# Mutations in a minibinder against a DUF6970 domain-containing protein

The target is a DUF6970 domain-containing protein from *Dokdonella* sp., possibly a single domain of it.

Target sequence: MKPAMTLATLFAAILAGPSACATNRPMQAEWVAQMIARFEAEPVANPPRRILRYRYRDQFVYYVPPSCCDQPSTLYDAKGKVLCAPDGGLTGRGDGRCTDFREKRSNESLVWSDVRKR

Starting binder sequence: DPPAAAQQERRERRLRYRRQMLRLIRRERRSGSMSRSEAQRQLQQFRRLFRRYYRASNDGDPQAADQILEQMELRLQIMKARMRRARRRRRRQ

Predicted complex (target, then binder):
């Protein structure tokens, strides 16, 4: 009984306990949740705020459309650092640092949108 | 790539979300930090996400099911961030 339990215990530990295989699950960055919590604490914007995620320059990036009017958009890297303003602003061309964003982005995914009504 | 392992991981993620979200809502209600109407909205969103998950699962769409799990986990992080913001504001007064 005890020798067979040792082998079965290894398989049962995989089923019952936290295994090393659980370390590779994807995570939404915590800074994104902090940004959403801030947006939800503010009055709903016009147009409503949203956050999209893309592949761009060999990394995941987060795109936040302009808050209003002639405001620039913001593109964040996966750590929450601003990469550029790919569009928006007075010229509609952003800050000129990511002019290929629309052409080179892929794997579009909606992360969050503000669904509150006024 | 064992299918049983993937199904087990999805189950663990759902149970973790259910347990932690309900615990946070109860805690915030008991402390007075969350109104009854806000708790009802949080519970409504909670139930909506589970309905969407089981629909995707019943339709045999594991990609949609995984996306809904990511939304569940995001909503849990947002709740925690809301509570941290509220605590910081009180400490500055």
């Amino acid at each position: 009984m005890k020798p067979a339990m040792t082998l079965a215990t290894l398989f049962a530990a995989i089923l019952a306990g936290p295994s090393a295989c659980a370390t590779n699950r994807p995570m939404q960055a915590e800074w994104v949740a902090q940004m959403i919590a801030r947006f939800e604490a503010e009055p709903v914007a016009n147009p409503p705020r949203r956050i999209l995620r893309y592949r761009y320059r060999d990394q995941f990036v987060y795109y936040v459309p302009p808050s209003c009017c002639d405001q620039p958009s913001t593109l964040y890297d996966a750590k929450g650092k601003v990469l550029c303003a790919p569009d928006g602003g007075l010229t509609g061309r952003g800050d000129g640092r990511c002019t290929d964003f629309r052409e080179k982005r892929s794997n579009e995914s909606l992360v969050w949108s503000d669904v509150r009504k006024r | 790539d064992p299918p049983a392992a993937a199904q087990q991981e999805r189950r663990e993620r759902r149970l973790r979300y259910r347990r932690q979200m309900l615990r946070l809502i109860r805690r915030e209600r008991r402390s007075g930090s969350m109104s009854r109407s806000e708790a009802q909205r949080q519970l409504q969103q909670f139930r909506r996400l589970f309905r969407r998950y089981y629909r995707a699962s019943n339709d045999g769409d594991p990609q949609a099911a995984d996306q809904i799990l990511e939304q569940m986990e995001l909503r849990l992080q947002i709740m925690k961030a809301r509570m941290r913001r509220a605590r910081r504001r009180r400490r500055r007064q």

All structures and outcomes here are computed predictions, with nothing measured in a laboratory.

## Binder helix 3 and the target helix

Candidate 1 makes the mutation Leu74Glu in the starting design, the initial reference. Leu74, on binder helix 3, rests against Ala33 and Ile36 of a target helix. Computed binding goes down sharply, and the mutation is dropped. No reliable binding arrangement emerges, probably because a carboxylate is costly to bury against these nonpolar side chains.

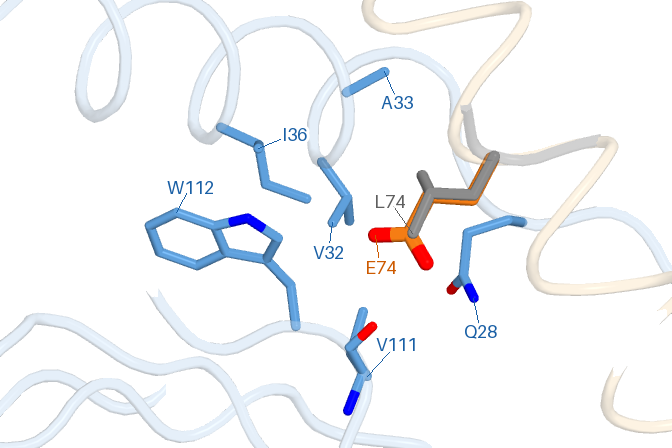
Leu74Glu overlaid on the reference pose near target Ala33 and Ile36, with the old side chain gray, the new one orange and target residues blue. Dashes in these pictures mark polar contacts in a single prediction; only those that persist from model to model count as bonds in the text.

Candidate 2 carries Ala81Ile, further along helix 3, where the alanine touches target Gln34. It is a better predicted binder and becomes the reference. Ile81 spans target Ala33, Gln34 and Ala37, suggesting that the larger hydrophobic side chain covers surface a methyl group cannot reach. Elsewhere, binder Gln71 gains a hydrogen bond to the target Leu110 backbone and binder Arg82 a salt bridge to target Glu40, while binder Arg85 leaves target Ala37 and Arg38.

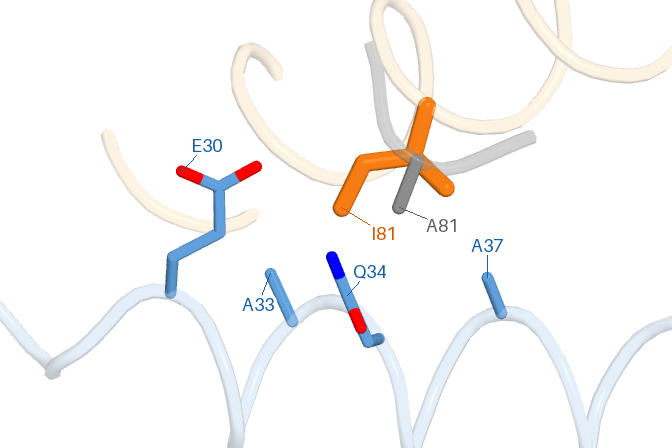
Ala81Ile beside target Glu30, Ala33, Gln34 and Ala37.

Candidate 3 combines Gln45His and Ile78Val. Gln45, on binder helix 2, grazes target Glu40, and Ile78, on helix 3, sits against target Ala33, Ile36 and Ala37. The pair is predicted to be helpful, and both mutations are carried forward. His45 meets Val115 in a target loop, while the smaller Val78 keeps the isoleucine's partners. The new loop contact may explain the gain, but neither mutation is tested alone.

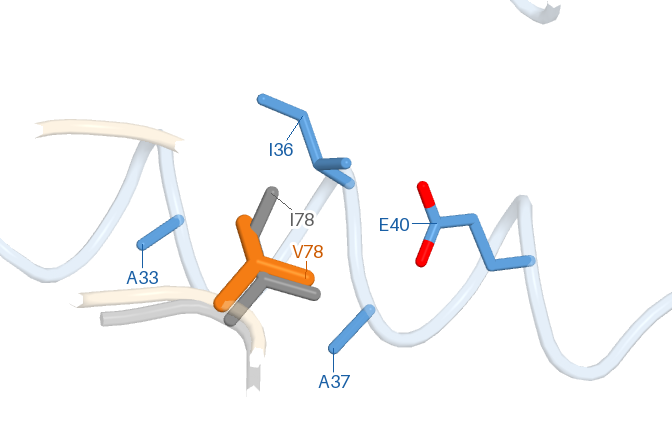
Ile78Val facing target Ala33, Ile36, Ala37 and Glu40.

## Binder helices 2 and 3 and the target strands

Candidate 4 introduces Gln42Arg at a helix 2 position with no consistent target contact. Computed binding goes down, so the reference stands. Arg42 finds no partner either, while binder Leu74 loses target Gln28 and binder Ile81 loses target Ala37. Local contacts do not explain these distant effects.

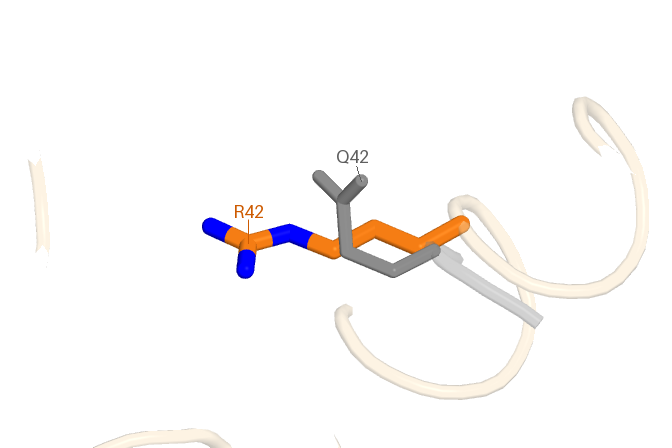
Gln42Arg, with no target residue near enough to draw.

Candidate 5 carries Gln67Phe, Leu74Ile and Arg91Ala, all on helix 3. Gln67 touches Ser109 in a target strand, Leu74 lies among target Gln28, Ala33, Ile36 and Val111, and Arg91 has no regular partner. The result is a poorer predicted binder and is set aside. Phe67 spreads over target Arg53, Ser109, Leu110 and Val111, but Ile74 shifts to target Ala29 and Val32, and binder Arg82 loses its salt bridge. Isoleucine, which branches nearer the backbone, may fit this site less well than leucine, although its effect is not isolated.

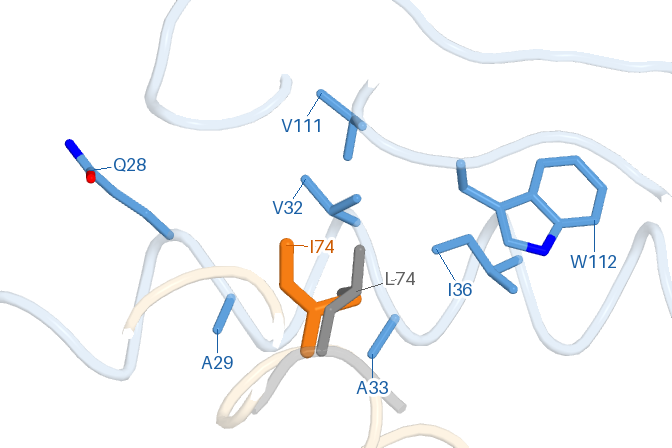
Leu74Ile among target Gln28, Ala29, Val32, Ala33, Ile36 and Val111.

Candidate 6 pairs Glu70Lys with Glu73Thr on helix 3. Glu70 forms a salt bridge with Arg53 in a target strand, and Glu73 leans on Met27 in a target loop. The combination is predicted to be severely damaging and is dropped. Lys70 puts a positive charge beside target Arg53, and Thr73 makes no lasting contact. Repulsion in place of attraction is a likely cause, perhaps compounded by losing the methionine contact.

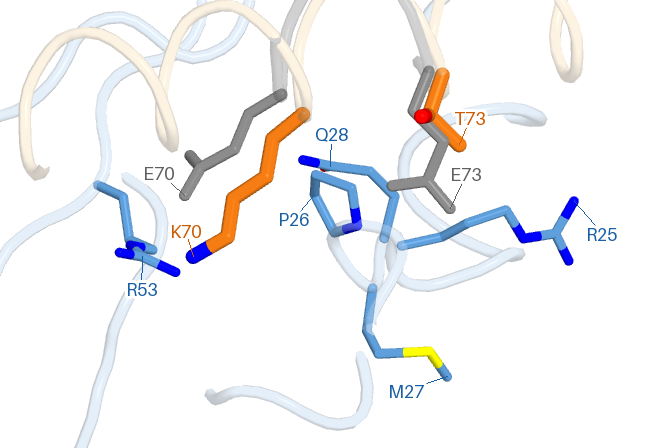
Glu70Lys and Glu73Thr near target Met27, Gln28 and Arg53.

In candidate 7, Gln71Ala replaces the helix 3 side chain that hydrogen-bonds to the target Leu110 backbone. The mutation is predicted to be harmful, and the reference keeps Gln71. Ala71 has no steady partner, and binder Leu74 loses target Gln28 and Val111. Position 71 apparently needs enough length to reach the target strand.

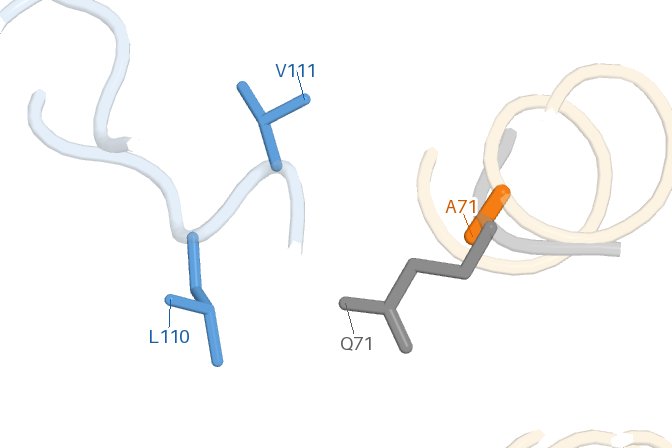
Gln71Ala beside target Leu110 and Val111.

Candidate 8 combines Arg16Thr, Glu73Val and Ile81Lys. Arg16, on binder helix 1, makes no sustained contact, Glu73 touches target Met27, and Ile81 covers target Ala33, Gln34 and Ala37. Computed binding goes down steeply, and none of the mutations is kept. The binder can no longer be placed with confidence. A charge at position 81, facing the target alanines, is a plausible cause, though the other mutations may contribute.

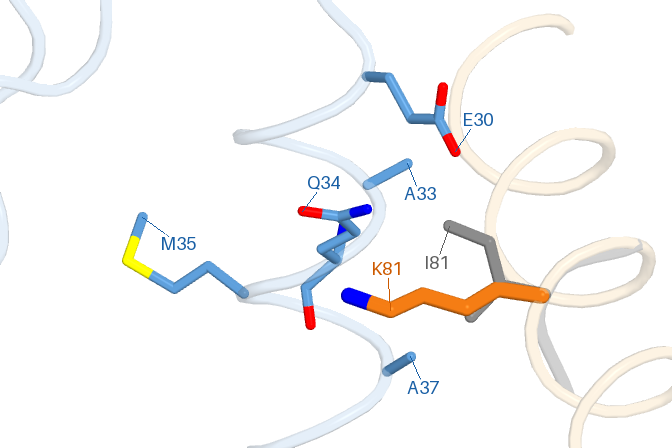
Ile81Lys overlaid on the reference pose near target Ala33, Gln34 and Ala37.

Candidate 9 carries Gln67Phe, Gln71Leu and Glu73Gln. The old side chains contact, respectively, target Ser109, the target Leu110 backbone and target Met27. Together the mutations are predicted to be advantageous, and this design becomes the reference. Phe67 lies against target Arg53 and Ser109, Leu71 meets target Val111, and Gln73 has no regular partner. On helix 2, binder Arg41 gains target Val115 and Arg116, and binder Gln44 also reaches Val115. Binder Glu70 loses its salt bridge, and binder Leu74 loses target Val111. Nonpolar contact with the strands seems able to replace the hydrogen bond, but no single mutation can take the credit.

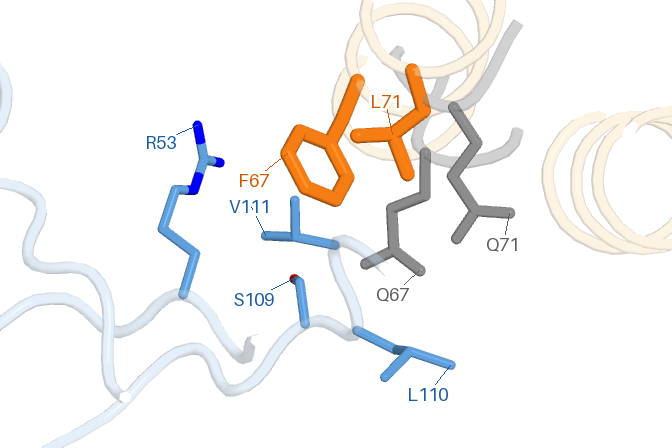
Gln67Phe and Gln71Leu facing target Arg53, Ser109, Leu110 and Val111.

## The interface rim and its neighbours

Candidate 10 makes Glu70Met, where the glutamate now only brushes target Asn24, Met27 and Arg53. It is a poorer predicted binder, so Glu70 stays. Met70 skims target Gln28 and Arg53. Binder Phe67 gains target Leu110 and Val111, while binder Arg41 and Gln44 leave the target loop around Val115. A negative charge near target Arg53 may help position the binder even without a persistent salt bridge, which would also fit the Lys70 result.

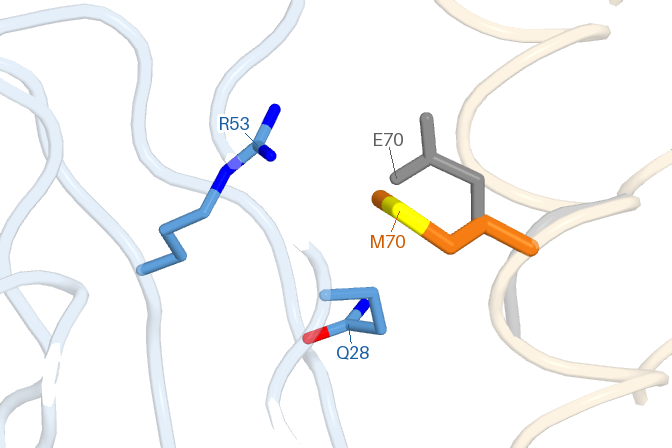
Glu70Met near target Gln28 and Arg53, with the reference binder overlaid on the new pose.

Candidate 11 joins Gln42Arg to Asp66Glu. Gln42 now lightly touches target Glu40, and Asp66, on helix 3, has no consistent partner. Computed binding goes down, and the pair is discarded. Neither new side chain engages the target. Binder Phe67 gains target Leu110 and Val111 and binder Glu70 regains its salt bridge, but binder Arg41 and Gln44 lose the target loop. Arg42 is the likelier cause given its earlier result alone, though the mechanism is unclear.

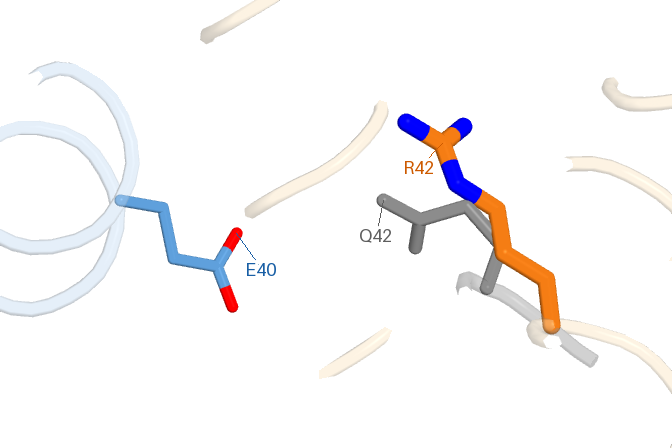
Gln42Arg near target Glu40.

Candidate 12 carries Asp1Ser and Gln77Leu. Asp1, at the binder's N terminus, makes no lasting contact, and Gln77, on helix 3, grazes target Gln28 and Ala33. The pair is predicted to be harmless, with about the same computed binding, and the reference is unchanged. Ser1 remains unengaged, while Leu77 settles against target Ala29 and Ala33. Extra nonpolar contact here appears to add little.

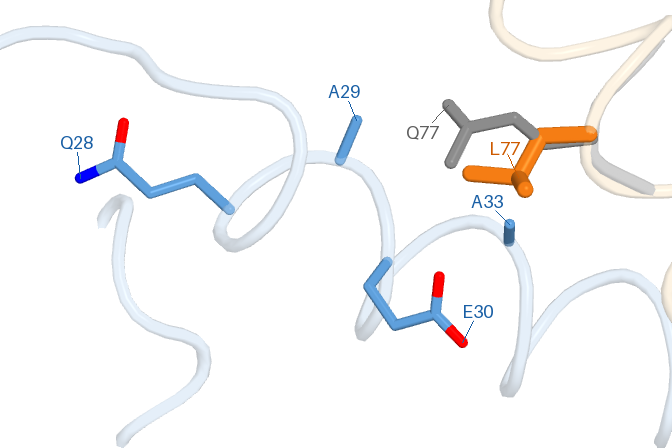
Gln77Leu beside target Gln28, Ala29, Glu30 and Ala33.

Candidate 13 combines Tyr17Phe, Glu70Met and Arg88Glu. Tyr17 on helix 1 and Arg88 on helix 3 lack regular partners, while Glu70 lightly contacts target Asn24, Met27 and Arg53. The set is predicted to be harmful and is not kept. Phe17 and Glu88 remain unengaged, and Met70 just reaches target Arg53. Binder Phe67 again gains target Leu110 and Val111 as binder Arg41 loses target Val115. The resemblance to Glu70Met alone suggests a shared cause.

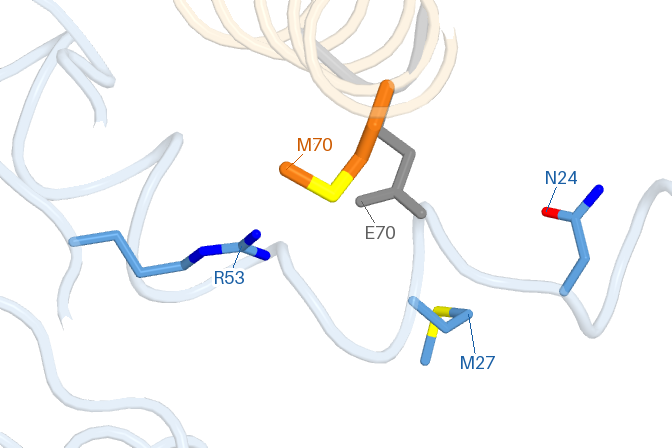
Glu70Met near target Asn24, Met27 and Arg53.

Candidate 14 pairs Glu70Met with Leu74Ile. Glu70 sits loosely by target Arg53, and Leu74 now rests on target Val32, Ala33 and Ile36. This is a poorer predicted binder, and the reference stands. Met70 brushes target Arg53 and Tyr62, and Ile74 trades target Ile36 for Ala29. Binder Phe67 and Arg41 change contacts as in candidate 13. Both Ile74 candidates thus lose this position's contact with target Ile36, although Met70 could account for the decline by itself.

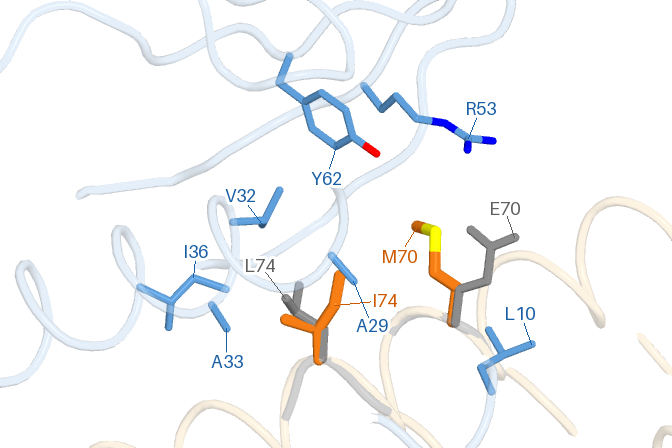
Leu74Ile and Glu70Met near target Ala29, Val32, Ala33, Ile36 and Arg53, with the reference binder overlaid on the new pose.

Candidate 15 makes Gln63Glu, early in helix 3, where the glutamine has no sustained target contact. The mutation is predicted to be tolerated, with essentially no change, and is not adopted. Glu63 also lacks a partner, which probably explains why its charge matters little.

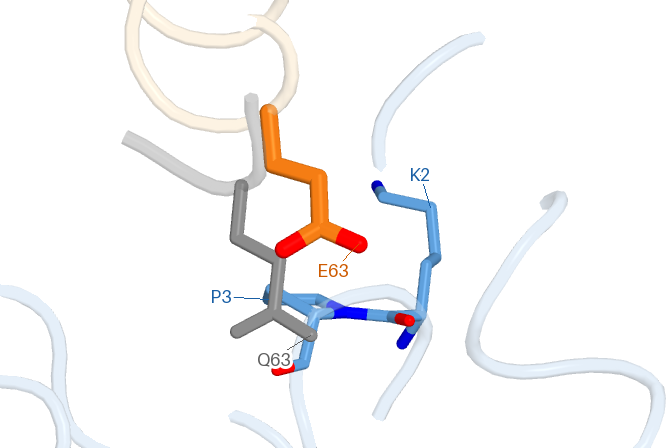
Gln63Glu with target Lys2 and Pro3.

## Around target Glu40 and Val115

Candidate 16 carries Gln73Tyr and Arg75Tyr on helix 3. Gln73 has no regular partner, whereas Arg75 forms a salt bridge with target Glu40. The design is a far poorer predicted binder and is dropped. Tyr73 touches target Ala29, but Tyr75 holds no contact. Binder Arg41 and Gln44 lose the target loop, while binder Phe67 gains target Val111 and binder Glu70 pairs with target Arg53. Losing the Arg75 salt bridge, which neutral tyrosine cannot form, is the likeliest explanation, though Tyr73 may share responsibility.

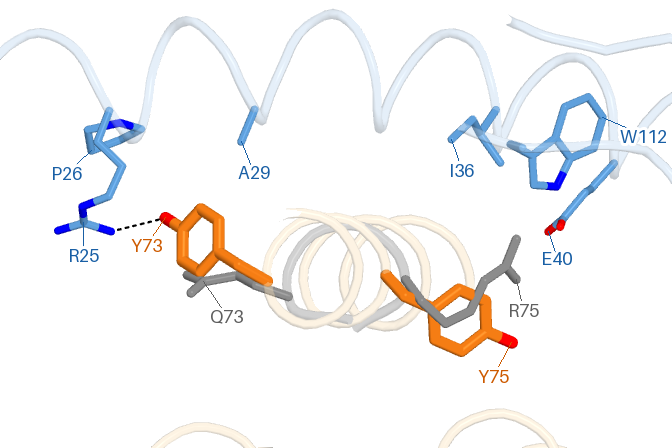
Arg75Tyr and Gln73Tyr near target Ala29, Ile36, Glu40 and Trp112.

Candidate 17 combines Gln44Arg, His45Glu and Arg48Asp on helix 2. Each old side chain touches target Val115, and His45 also hydrogen-bonds to target Glu40. Computed binding goes down, and the reference is retained. Arg44 and Asp48 make no lasting contact, Glu45 sits near the like-charged target Glu40, and binder Arg41 leaves the target loop. Binder Phe67 gains target Leu110 and Val111, and binder Glu70 recovers its salt bridge. Charge repulsion and the lost loop contacts probably outweigh those gains.

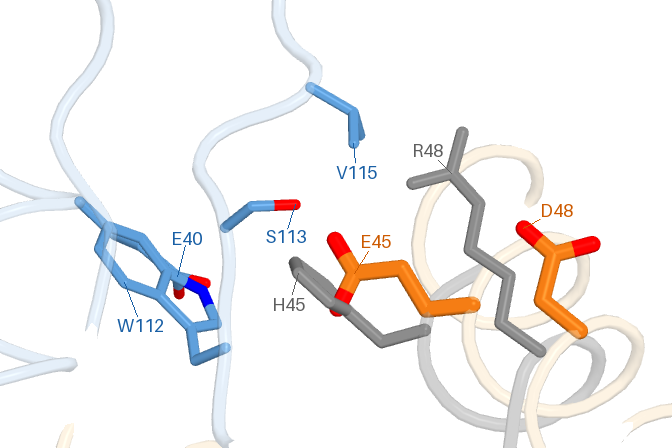
His45Glu and Arg48Asp near target Glu40, Trp112, Ser113 and Val115.

## The whole interface

The best design is candidate 9, a far better predicted binder than the start, with a confidently modelled interface. It carries Gln45His, Gln67Phe, Gln71Leu, Glu73Gln, Ile78Val and Ala81Ile.

Final binder sequence: DPPAAAQQERRERRLRYRRQMLRLIRRERRSGSMSRSEAQRQLQHFRRLFRRYYRASNDGDPQAADFILELMQLRLQVMKIRMRRARRRRRRQ

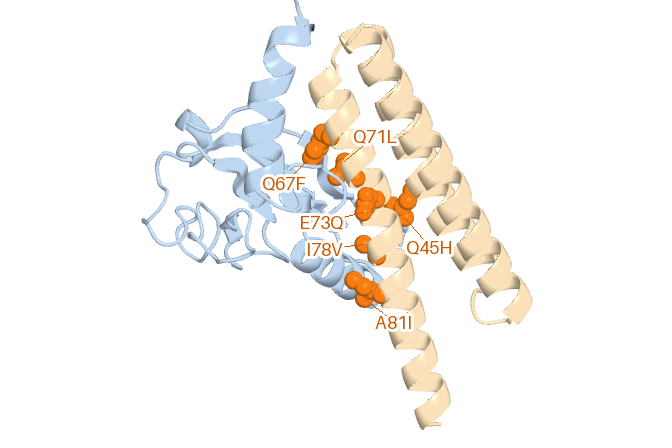
The final complex, with the target pale blue, the binder pale orange and side chains that differ from the start as orange spheres.

The predictions favor a hydrophobic stripe along binder helix 3. Leu74, Val78 and Ile81 cover the target helix from Val32 to Ala37, while binder Phe67 and Leu71 extend the stripe onto the target strands at Arg53, Ser109 and Val111. Alongside it, they favor positive charges and hydrogen-bond donors around target Glu40, supplied by binder Arg75, Arg82 and His45, and a glutamate at binder position 70 near target Arg53.

Binder helix 2 provides another contact surface through large polar or basic side chains. Arg41, Gln44, His45 and Arg48 gather around target Val115, and binder Arg52 hydrogen-bonds to the target Leu110 backbone. Candidates that give up some of these Val115 contacts are poorer predicted binders even when binder Phe67 covers more of the strand.

The predictions disfavor charge at binder positions 74 and 81, alanine at 71, methionine or lysine at 70, and arginine at 42. They also argue against isoleucine at 74, tyrosine at 75 and acidic residues at 45 and 48. Of these, only Leu74Glu, Gln71Ala, Glu70Met and Gln42Arg are tested singly, so the other cautions are inferred from combinations.